A binder for this site has to cover a stretch of leucines and aromatic rings while accommodating the lysines, glutamates and backbone polar groups among them. Oily side chains gain from being hidden from water, whereas polar groups pay for burial unless they find a partner. The surface belongs to a DUF4406 domain-containing protein from Bacillota.

The target sequence is: MKLIFIASPYAGDMQKNIEYAKEACRHVLNEGNAFFCPHLLYPQILNDNNPEERELGISLGKEVLAKCDELWAFGDNISSGMFEEIEFARAKGIPVKRIRYPDLAMDIKTNEQTPLRLGMY

The starting design is a helical minibinder of 72 residues: MSKKERRFAKFVESVLDSLEFLREINKNNPNGKKQAREFLRKYAELVSSFDGDSEFKKLAKDLIEDMLKAYS

Here is the predicted structure of the unmutated complex.
Amino acid sequence: MKLIFIASPYAGDMQKNIEYAKEACRHVLNEGNAFFCPHLLYPQILNDNNPEERELGISLGKEVLAKCDELWAFGDNISSGMFEEIEFARAKGIPVKRIRYPDLAMDIKTNEQTPLRLGMY
Amino acid sequence: MSKKERRFAKFVESVLDSLEFLREINKNNPNGKKQAREFLRKYAELVSSFDGDSEFKKLAKDLIEDMLKAYS
């Protein structure tokens, strides 16, 4: 069992992002792995109205990521927050996988794509 | 409370919420008990790898151990 850091959309529609993060967690479990998903815990951990707590949440996320086996990036678009996590993982030599989410199908893409049907874009 | 202590307290909260979600996902899974134990051992390793004090680290470890007993 590996420990997978889940990178998923953070900004925008919070309820949609929480639901998407839950599906990413199920995908990781179905692959036989453990997860750490900061966006699943967004209402409890990250207080965007307090800059100091936001900084602490980001620092915590990177500290956990440094101890993960892999980073799995979910979704069609890489947000600025996800990009920071991906770059940190690469600098630490942590494998990065990109997972598109039409029906939890795994696919690694090198180019940005227009969102497609299935709500995972 | 120090900045480091506040950060570790948030980590403990994240551990609690992840374990609650795991319990919810696995409640109808025939293999969920075994998966939950493996997951909890992975989280115990994660908590042990953190530099830092001590009281929050012990709290997280004690919680994980209590949950392991519940899944034994």
């Amino acid at each position: 069992m590996k420990l997978i850091f889940i990178a998923s959309p953070y900004a925008g529609d919070m309820q949609k992002n929480i639901e998407y993060a839950k599906e990413a967690c199920r995908h990781v479990l179905n692959e036989g792995n453990a997860f750490f998903c900061p966006h699943l815990l967004y209402p409890q951990i990250l207080n965007d109205n307090n800059p100091e707590e936001r900084e602490l949440g980001i620092s915590l996320g990177k500290e956990v990521l440094a101890k993960c086996d892999e980073l799995w990036a979910f979704g069609d678009n890489i947000s600025s927050g996800m990009f920071e996590e991906i770059e940190f993982a690469r600098a630490k030599g942590i494998p990065v996988k990109r997972i598109r989410y039409p029906d939890l199908a795994m696919d690694i893409k090198t180019n940005e794509q227009t969102p497609l049907r299935l709500g995972m874009y | 409370m120090s900045k480091k202590e506040r950060r570790f307290a948030k980590f403990v909260e994240s551990v609690l919420d992840s374990l609650e979600f795991l319990r919810e996902i696995n409640k109808n899974n025939p293999n969920g008990k075994k998966q939950a134990r493996e997951f909890l051992r992975k989280y115990a390793e994660l908590v042990s790898s953190f530099d830092g004090d001590s009281e929050f680290k012990k709290l997280a470890k004690d919680l994980i151990e209590d949950m392991l007993k519940a899944y034994s």

All structures and binding outcomes here are computed predictions, and none is measured in an experiment.

At the outset, the binder's first helix runs from the target's Leu56 and Leu60 across to its Phe35 and Leu29. The second helix lies against target strand residues Leu3, Ala34 and Phe35 and reaches the target's Lys67. Each variant is made from, and compared with, the current lead, meaning the best design so far.

Suppose K10L and S18N enter the first helix. What happens to binding? Predicted binding increases greatly, and this variant becomes the current lead. Binder Lys10 lies against target Ile45 and forms a salt bridge with target Glu53. Leucine gives up that charge pair and settles among the target's Tyr42, Ile45, Leu46, Leu56 and Leu60. Further along, binder Ser18 only grazes target Phe35, while the longer asparagine rests against it and hydrogen bonds to the backbone of target Cys37. Both nonpolar burial and the new hydrogen bond plausibly help, but their shares cannot be separated.

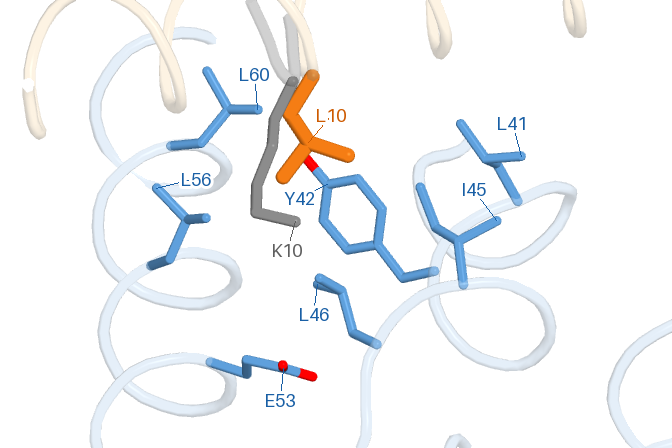
K10L is shown near target Tyr42, Ile45, Glu53 and Leu60, with the old side chain gray, the new one orange and target residues blue. Here and below, any dashes link polar atoms that lie close in one sampled model; the discussion ignores those that don't recur across predictions.

Does F11I compromise binding relative to the current lead? No, it is a predicted improvement, and it is carried forward. Binder Phe11 contacts Leu60 and Val64 on a target helix, whereas isoleucine contacts Leu60 and Glu63 there. Nearby, binder Leu10 trades several packing contacts for a backbone hydrogen bond to target Tyr42, and binder Tyr43 reaches target Leu3. The smaller hydrophobic side chain may let the binder seat differently.

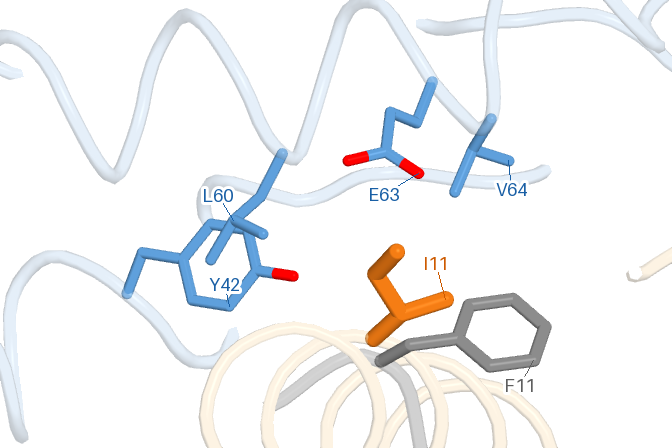
F11I is shown with target Tyr42, Leu60, Glu63 and Val64.

What does I25L do to the interaction with the target? Nothing notable: the modelled interaction holds, and the current lead keeps Ile25. At this position, late in the first helix, either side chain lies against target Arg26, Leu29 and Phe35. The two are equally large and similarly oily, so the difference in branching appears to matter little.

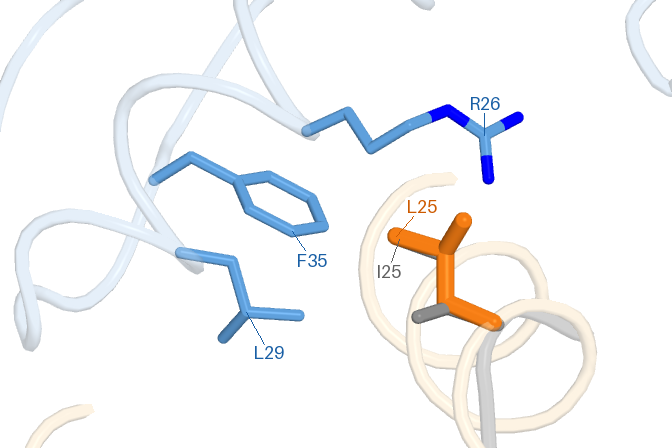
I25L is shown with target Arg26, Leu29 and Phe35.

Does the R7L variant enhance binding? No, it reduces predicted binding. Binder Arg7, early in the first helix, lays its hydrocarbon stem against target Leu56 and Leu60, hydrogen bonds to target Ser59 and forms a salt bridge with target Glu63. Leucine touches the target's Leu60 and Glu63 but cannot make those polar links, which pass to binder Lys3. Binder Ile11 also loses its contacts, and binder Leu10 its backbone hydrogen bond, so the cost may extend beyond the arginine itself.

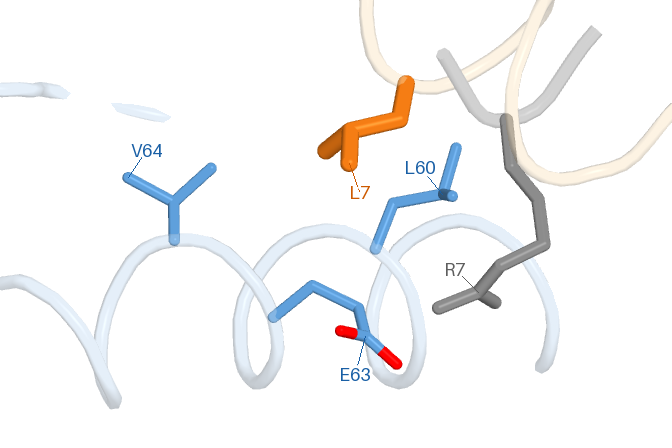
R7L is shown with target Leu60, Glu63 and Val64, with the old binder laid onto the new pose.

If R7L comes with E20A and Q35N, what happens to binding? Computed binding decreases. The binder shifts, its Leu7 contacts only target Leu60, and its Ile11 again disengages. In the second helix, binder Gln35 hydrogen bonds to the backbone of target Leu29, but the shorter asparagine loses that bond and merely brushes target Met1. Binder position 20 has no lasting contact in either form. Losses on either helix could contribute.

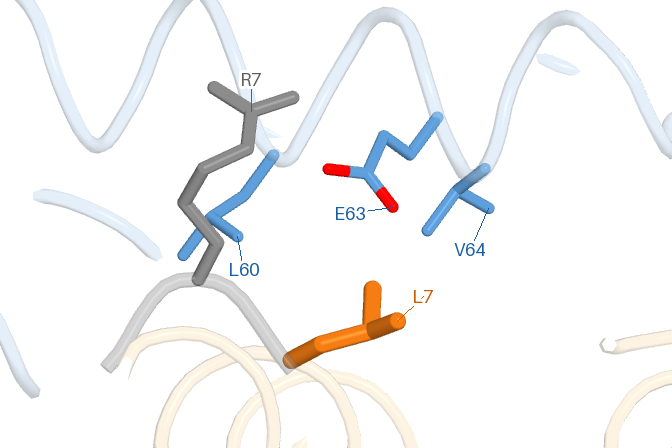
R7L is shown beside target Leu60, Glu63 and Val64, with the earlier binder superimposed on this variant's pose.

Does combining K4E, R7L and F8Q compromise binding? No, it roughly matches the current lead in the prediction, and the lead is unchanged. Binder positions 4 and 8 make no steady target contact before or after. This time binder Leu7 lies against target Leu56, Ser59 and Leu60, and binder Arg6 and Leu10 gain contact with target Leu56. The backbone hydrogen bond from binder Leu10 is lost again, but neighboring Ile11 stays engaged. Losing the arginine may be tolerable when the surrounding packing survives.

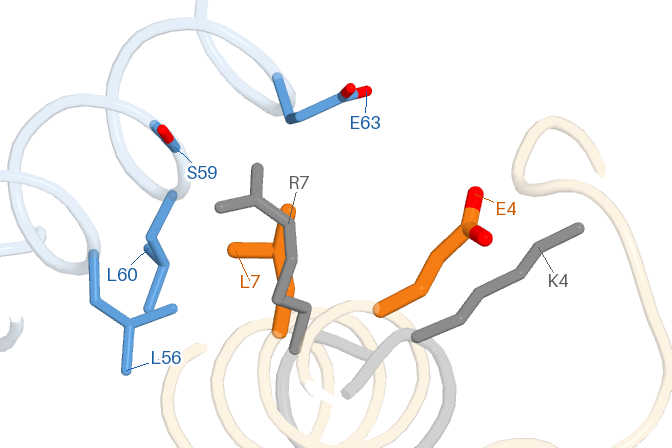
R7L and K4E are shown with target Leu56, Ser59, Leu60 and Glu63.

What do F21Q and L22E do to the interaction? They are predicted to loosen it greatly. The ring of binder Phe21 lies among target Lys22, Cys25, Phe35 and Leu40, and glutamine retains only Leu40 from that group. Binder Leu22 rests on target Leu29, and glutamate puts a negative charge against that leucine and target Phe35. Both substitutions bring polar groups to a largely oily patch, a likely reason for their joint cost.

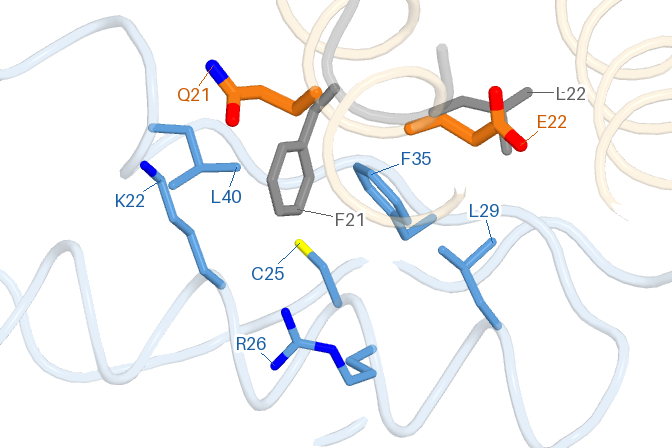
F21Q and L22E are shown with target Lys22, Cys25, Leu29, Phe35 and Leu40.

Does the S49I variant enhance binding? No, it sharply reduces predicted binding. Binder Ser49, at the end of the second helix, sits against target Lys67 and hydrogen bonds to it through the backbone. With isoleucine, the binder cannot be placed reliably, so its new contacts are unknown. A bulky, branched side chain might crowd this helix end, though that is only an inference.

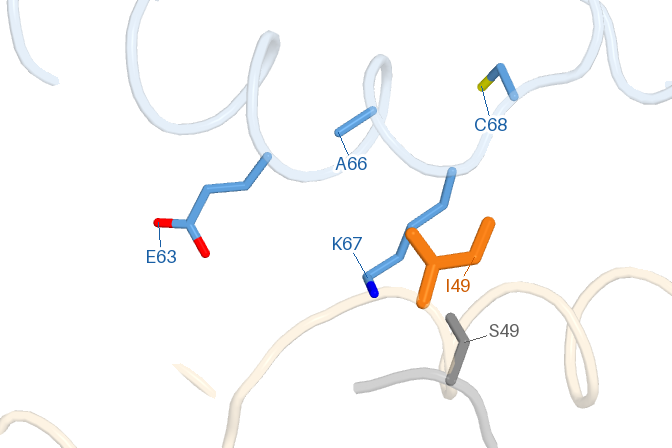
S49I is shown near target Glu63, Ala66, Lys67 and Cys68, with the variant laid onto the earlier design's pose.

Suppose K3F, R7L and A70G are introduced together. What happens to binding? Modelled binding decreases. Binder Lys3 has no steady contact, whereas phenylalanine spreads over target Leu56, Ser59, Leu60 and Glu63. Yet binder Leu7 touches only target Glu63, without a salt bridge, and binder Ile11 loses its contacts, as it does in each R7L variant that fares worse. Binder position 70, in the third helix, stays off the target, although glycine could make that helix less stable.

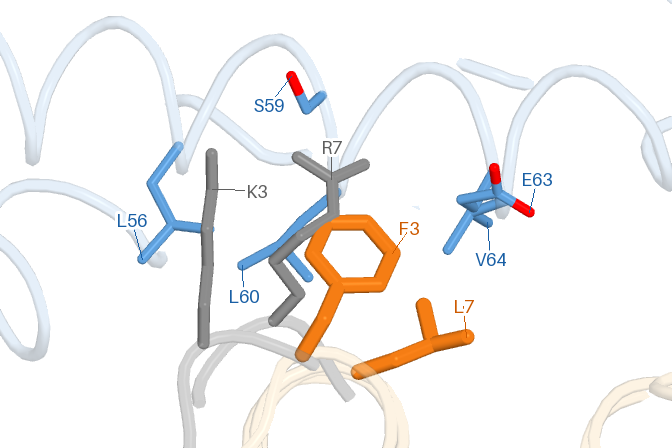
R7L and K3F are shown with target Leu56, Ser59, Leu60 and Glu63, with the old binder laid onto the new pose.

Do K3F, E13A and S14A compromise binding relative to the current lead? No, they improve predicted binding, and all three join the lead. Here binder Phe3 makes no steady contact. Binder Glu13 skims target Leu41 and Ile45, and alanine skims only the former. Binder Ala14 lies against target Phe36 and Tyr42 just as serine does, while binder Ile11 gains target Val64. These small contact changes explain little. Alanine favors helices, and removing a charge and a hydroxyl beside oily residues may ease burial, but no single substitution can be credited.

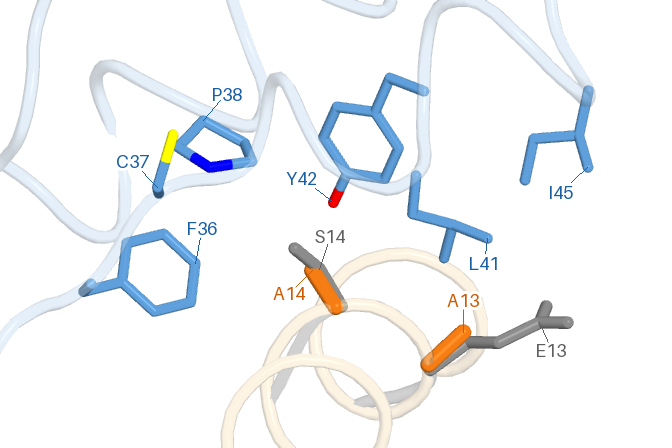
S14A and E13A are shown with target Phe36, Leu41, Tyr42 and Ile45.

What do N18Q and L22A do to the interaction? They loosen the computed interaction substantially. Like the asparagine it replaces, binder Gln18 contacts target Phe35, Phe36 and Cys37 and hydrogen bonds to that cysteine's backbone. Binder Ala22 touches target Phe35 but lacks leucine's contact with target Leu29. Lost hydrophobic cover or the strain of fitting a longer amide could be responsible, although the contacts hardly account for so large a drop.

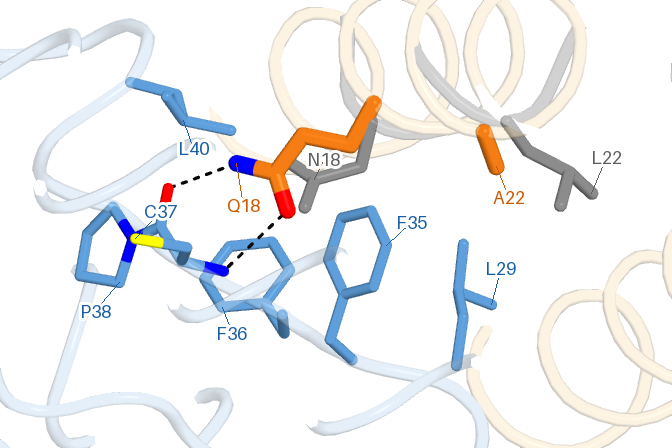
N18Q and L22A are shown with target Leu29, Phe35, Phe36 and Cys37.

Does the variant with I11F, F39L and L46A enhance binding? No, it greatly reduces predicted binding. In the current lead, binder Ile11 meets target Leu60, Glu63 and Val64. On the second helix, binder Phe39 covers target Leu29, Ala34 and Phe35, and binder Leu46 spans target Leu3, Val64 and Lys67. The variant has no dependable bound arrangement to inspect. Enlarging one hydrophobic side chain while shrinking two others probably spoils the fit.

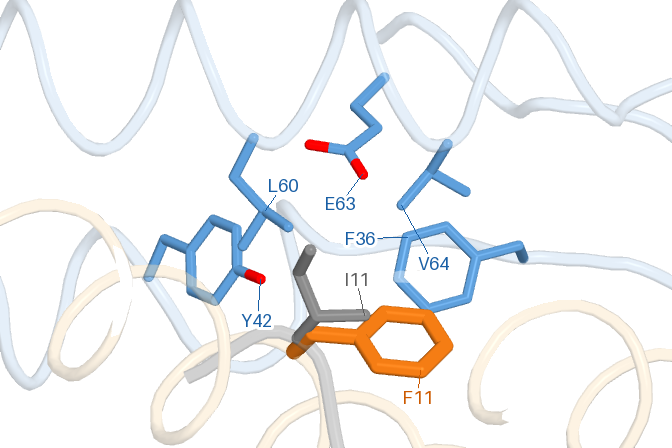
I11F is shown with target Phe36, Tyr42, Leu60, Glu63 and Val64.

If F39A is introduced alone, what happens to binding? It is predicted to decrease. The binder's ring no longer covers target Leu29, Ala34 and Phe35, and alanine makes only glancing contact with target Met1 and Ala34. Binder Tyr43 also loses target Leu3. Because this substitution stands alone, it gives direct support to the idea that position 39 needs nonpolar bulk to reach across the target's helix and strand.

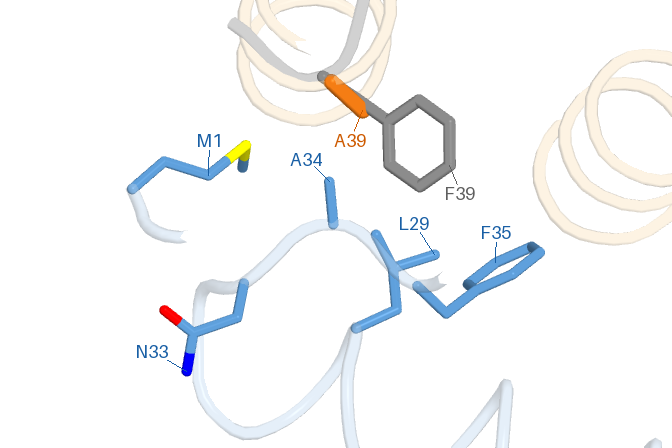
F39A is shown with target Met1, Leu29, Ala34 and Phe35.

Do L10K and I11F compromise binding relative to the current lead? Yes, restoring these two starting residues weakens predicted binding. Binder Leu10 contacts target Leu60 and makes a backbone hydrogen bond to target Tyr42. Lysine only grazes target Gln44 and Leu60, without recovering its original salt bridge. Binder Phe11 keeps target Leu60 and Val64 but loses Glu63, and binder Ala14 parts from target Tyr42. This fits a preference for aliphatic side chains here, without showing which reversal costs more.

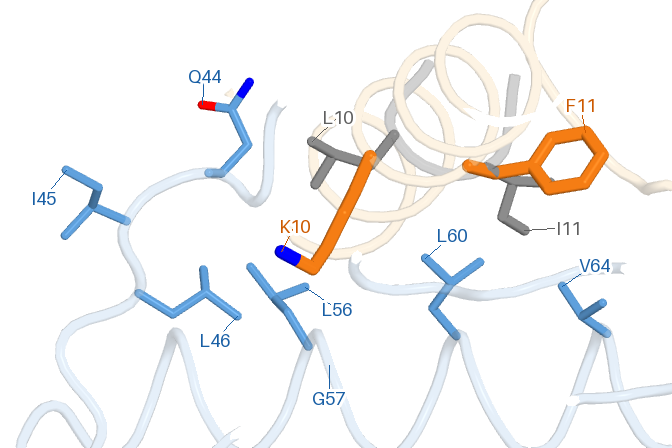
L10K and I11F are shown with target Gln44, Ile45, Leu60 and Val64.

What do R23Y and F39A do to the interaction? They loosen it greatly in the prediction. Binder Ala39 reaches only target Met1, giving up the ring's contacts with target Leu29, Ala34 and Phe35, and binder Tyr43 again loses target Leu3. The drop exceeds that of F39A alone, suggesting an added cost from R23Y. The contacts do not explain it, since binder position 23 has no steady target partner in either form.

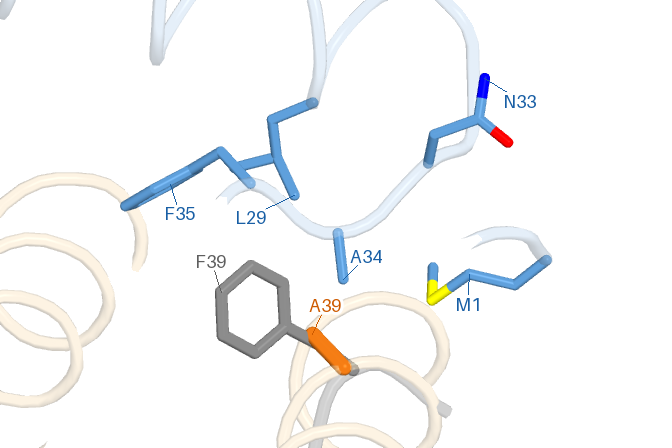
F39A is shown beside target Met1, Leu29, Asn33, Ala34 and Phe35.

Does the variant with I25T, F39M and L46Y enhance binding? No, computed binding falls steeply. Binder Thr25, smaller and more polar than isoleucine, loses target Phe35 and scarcely reaches target Arg26 and Leu29. Binder Met39 keeps target Ala34 and Phe35 but loses Leu29. Binder Tyr46 retains target Lys67 while leaving target Leu3 and Val64, so even the larger residue covers less of this oily surface. Thinner packing at any of these sites could contribute.

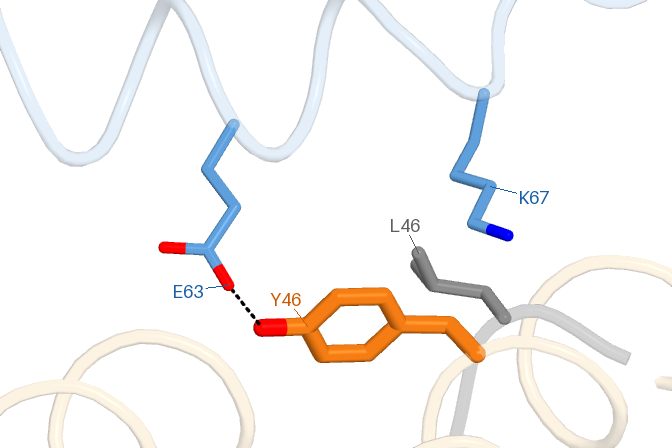
L46Y is shown with target Glu63 and Lys67, with the old binder laid onto the new pose.

Suppose the substitutions are A14Y, L22F and F39I. What happens to binding? Predicted binding decreases greatly. Binder Tyr14 adds target Pro38, Leu41 and Leu60 to alanine's contacts, and binder Phe22 adds target Phe35 to leucine's. Binder Ile39 exchanges target Phe35 for Met1. Meanwhile, binder Leu10 loses its backbone hydrogen bond, binder Ile11 loses target Val64, and binder Tyr43 loses target Leu3. The new rings may gain contact by displacing well-fitted neighbors, though removing the ring at position 39 could also matter.

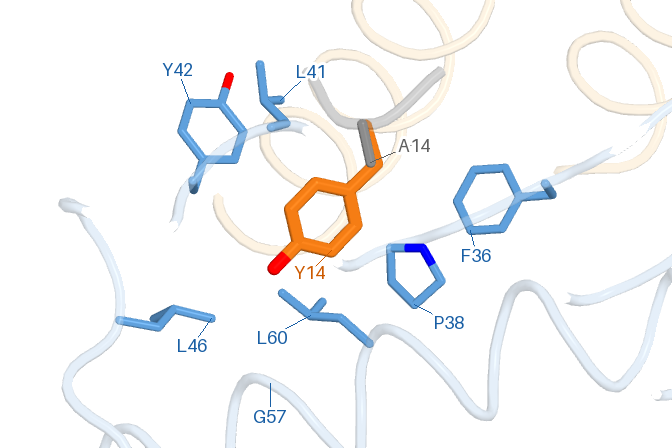
A14Y is shown with target Phe36, Pro38, Leu41, Tyr42 and Leu60.

Does E38D compromise binding relative to the current lead? No, predicted binding is about the same, and the lead keeps Glu38. Either acid on the binder's second helix rests against target Met1. Binder Lys42 loses that methionine and binder Arg7 gains target Leu56, with little net effect. The length of this acidic side chain seems unimportant.

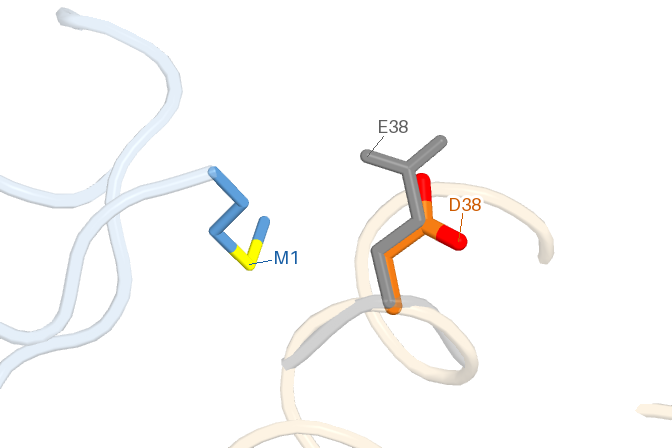
E38D is shown with target Met1.

The best design overall is the lead carrying K3F, K10L, F11I, E13A, S14A and S18N. It is predicted to bind far better than the starting design, with a confidently modelled interface.

Its sequence is: MSFKERRFALIVAAVLDNLEFLREINKNNPNGKKQAREFLRKYAELVSSFDGDSEFKKLAKDLIEDMLKAYS

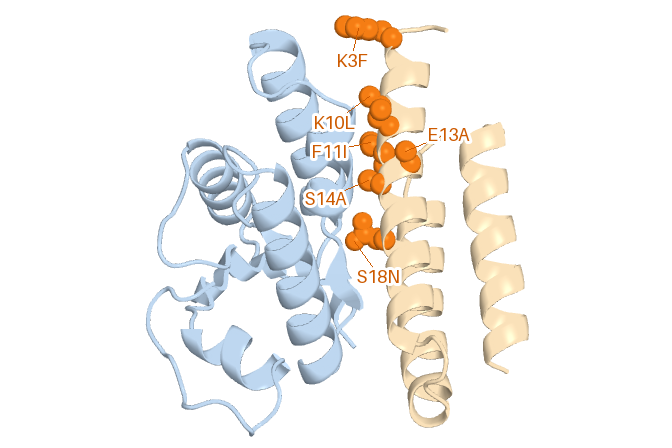
The whole final complex is shown with the target pale blue, the binder pale orange and the side chains that differ from the start as orange spheres.

For this target, the predictions favor closely fitted hydrophobic side chains on two helices. On the binder's first helix, that means aliphatic Leu10 and Ile11 near target Leu60, a small residue such as Ala14 against target Phe36 and Tyr42, and Phe21, Leu22 and either isoleucine or leucine at position 25 over the patch around target Leu29 and Phe35. On the second helix, they favor the ring of binder Phe39 over that same patch and binder Leu46 between target Leu3 and Val64. Apart from positions 11, 25 and 39, these preferences rest on substitutions made in groups.

Polar residues are favored where they have partners: binder Asn18 at the backbone of target Cys37, compact binder Ser49 at target Lys67, and binder Arg7 at target Ser59 and Glu63, though leucine can replace that arginine in one setting. Binder Gln35 and Tyr43 also hydrogen bond to the target backbone, and binder Lys42 pairs with target Asp69, but their individual worth is untested. Either acid serves at binder position 38. The predictions argue against putting polar groups on the oily patches without partners, shrinking the binder's Phe39, placing isoleucine at position 49, and adding bulk that gains contacts at its neighbors' expense.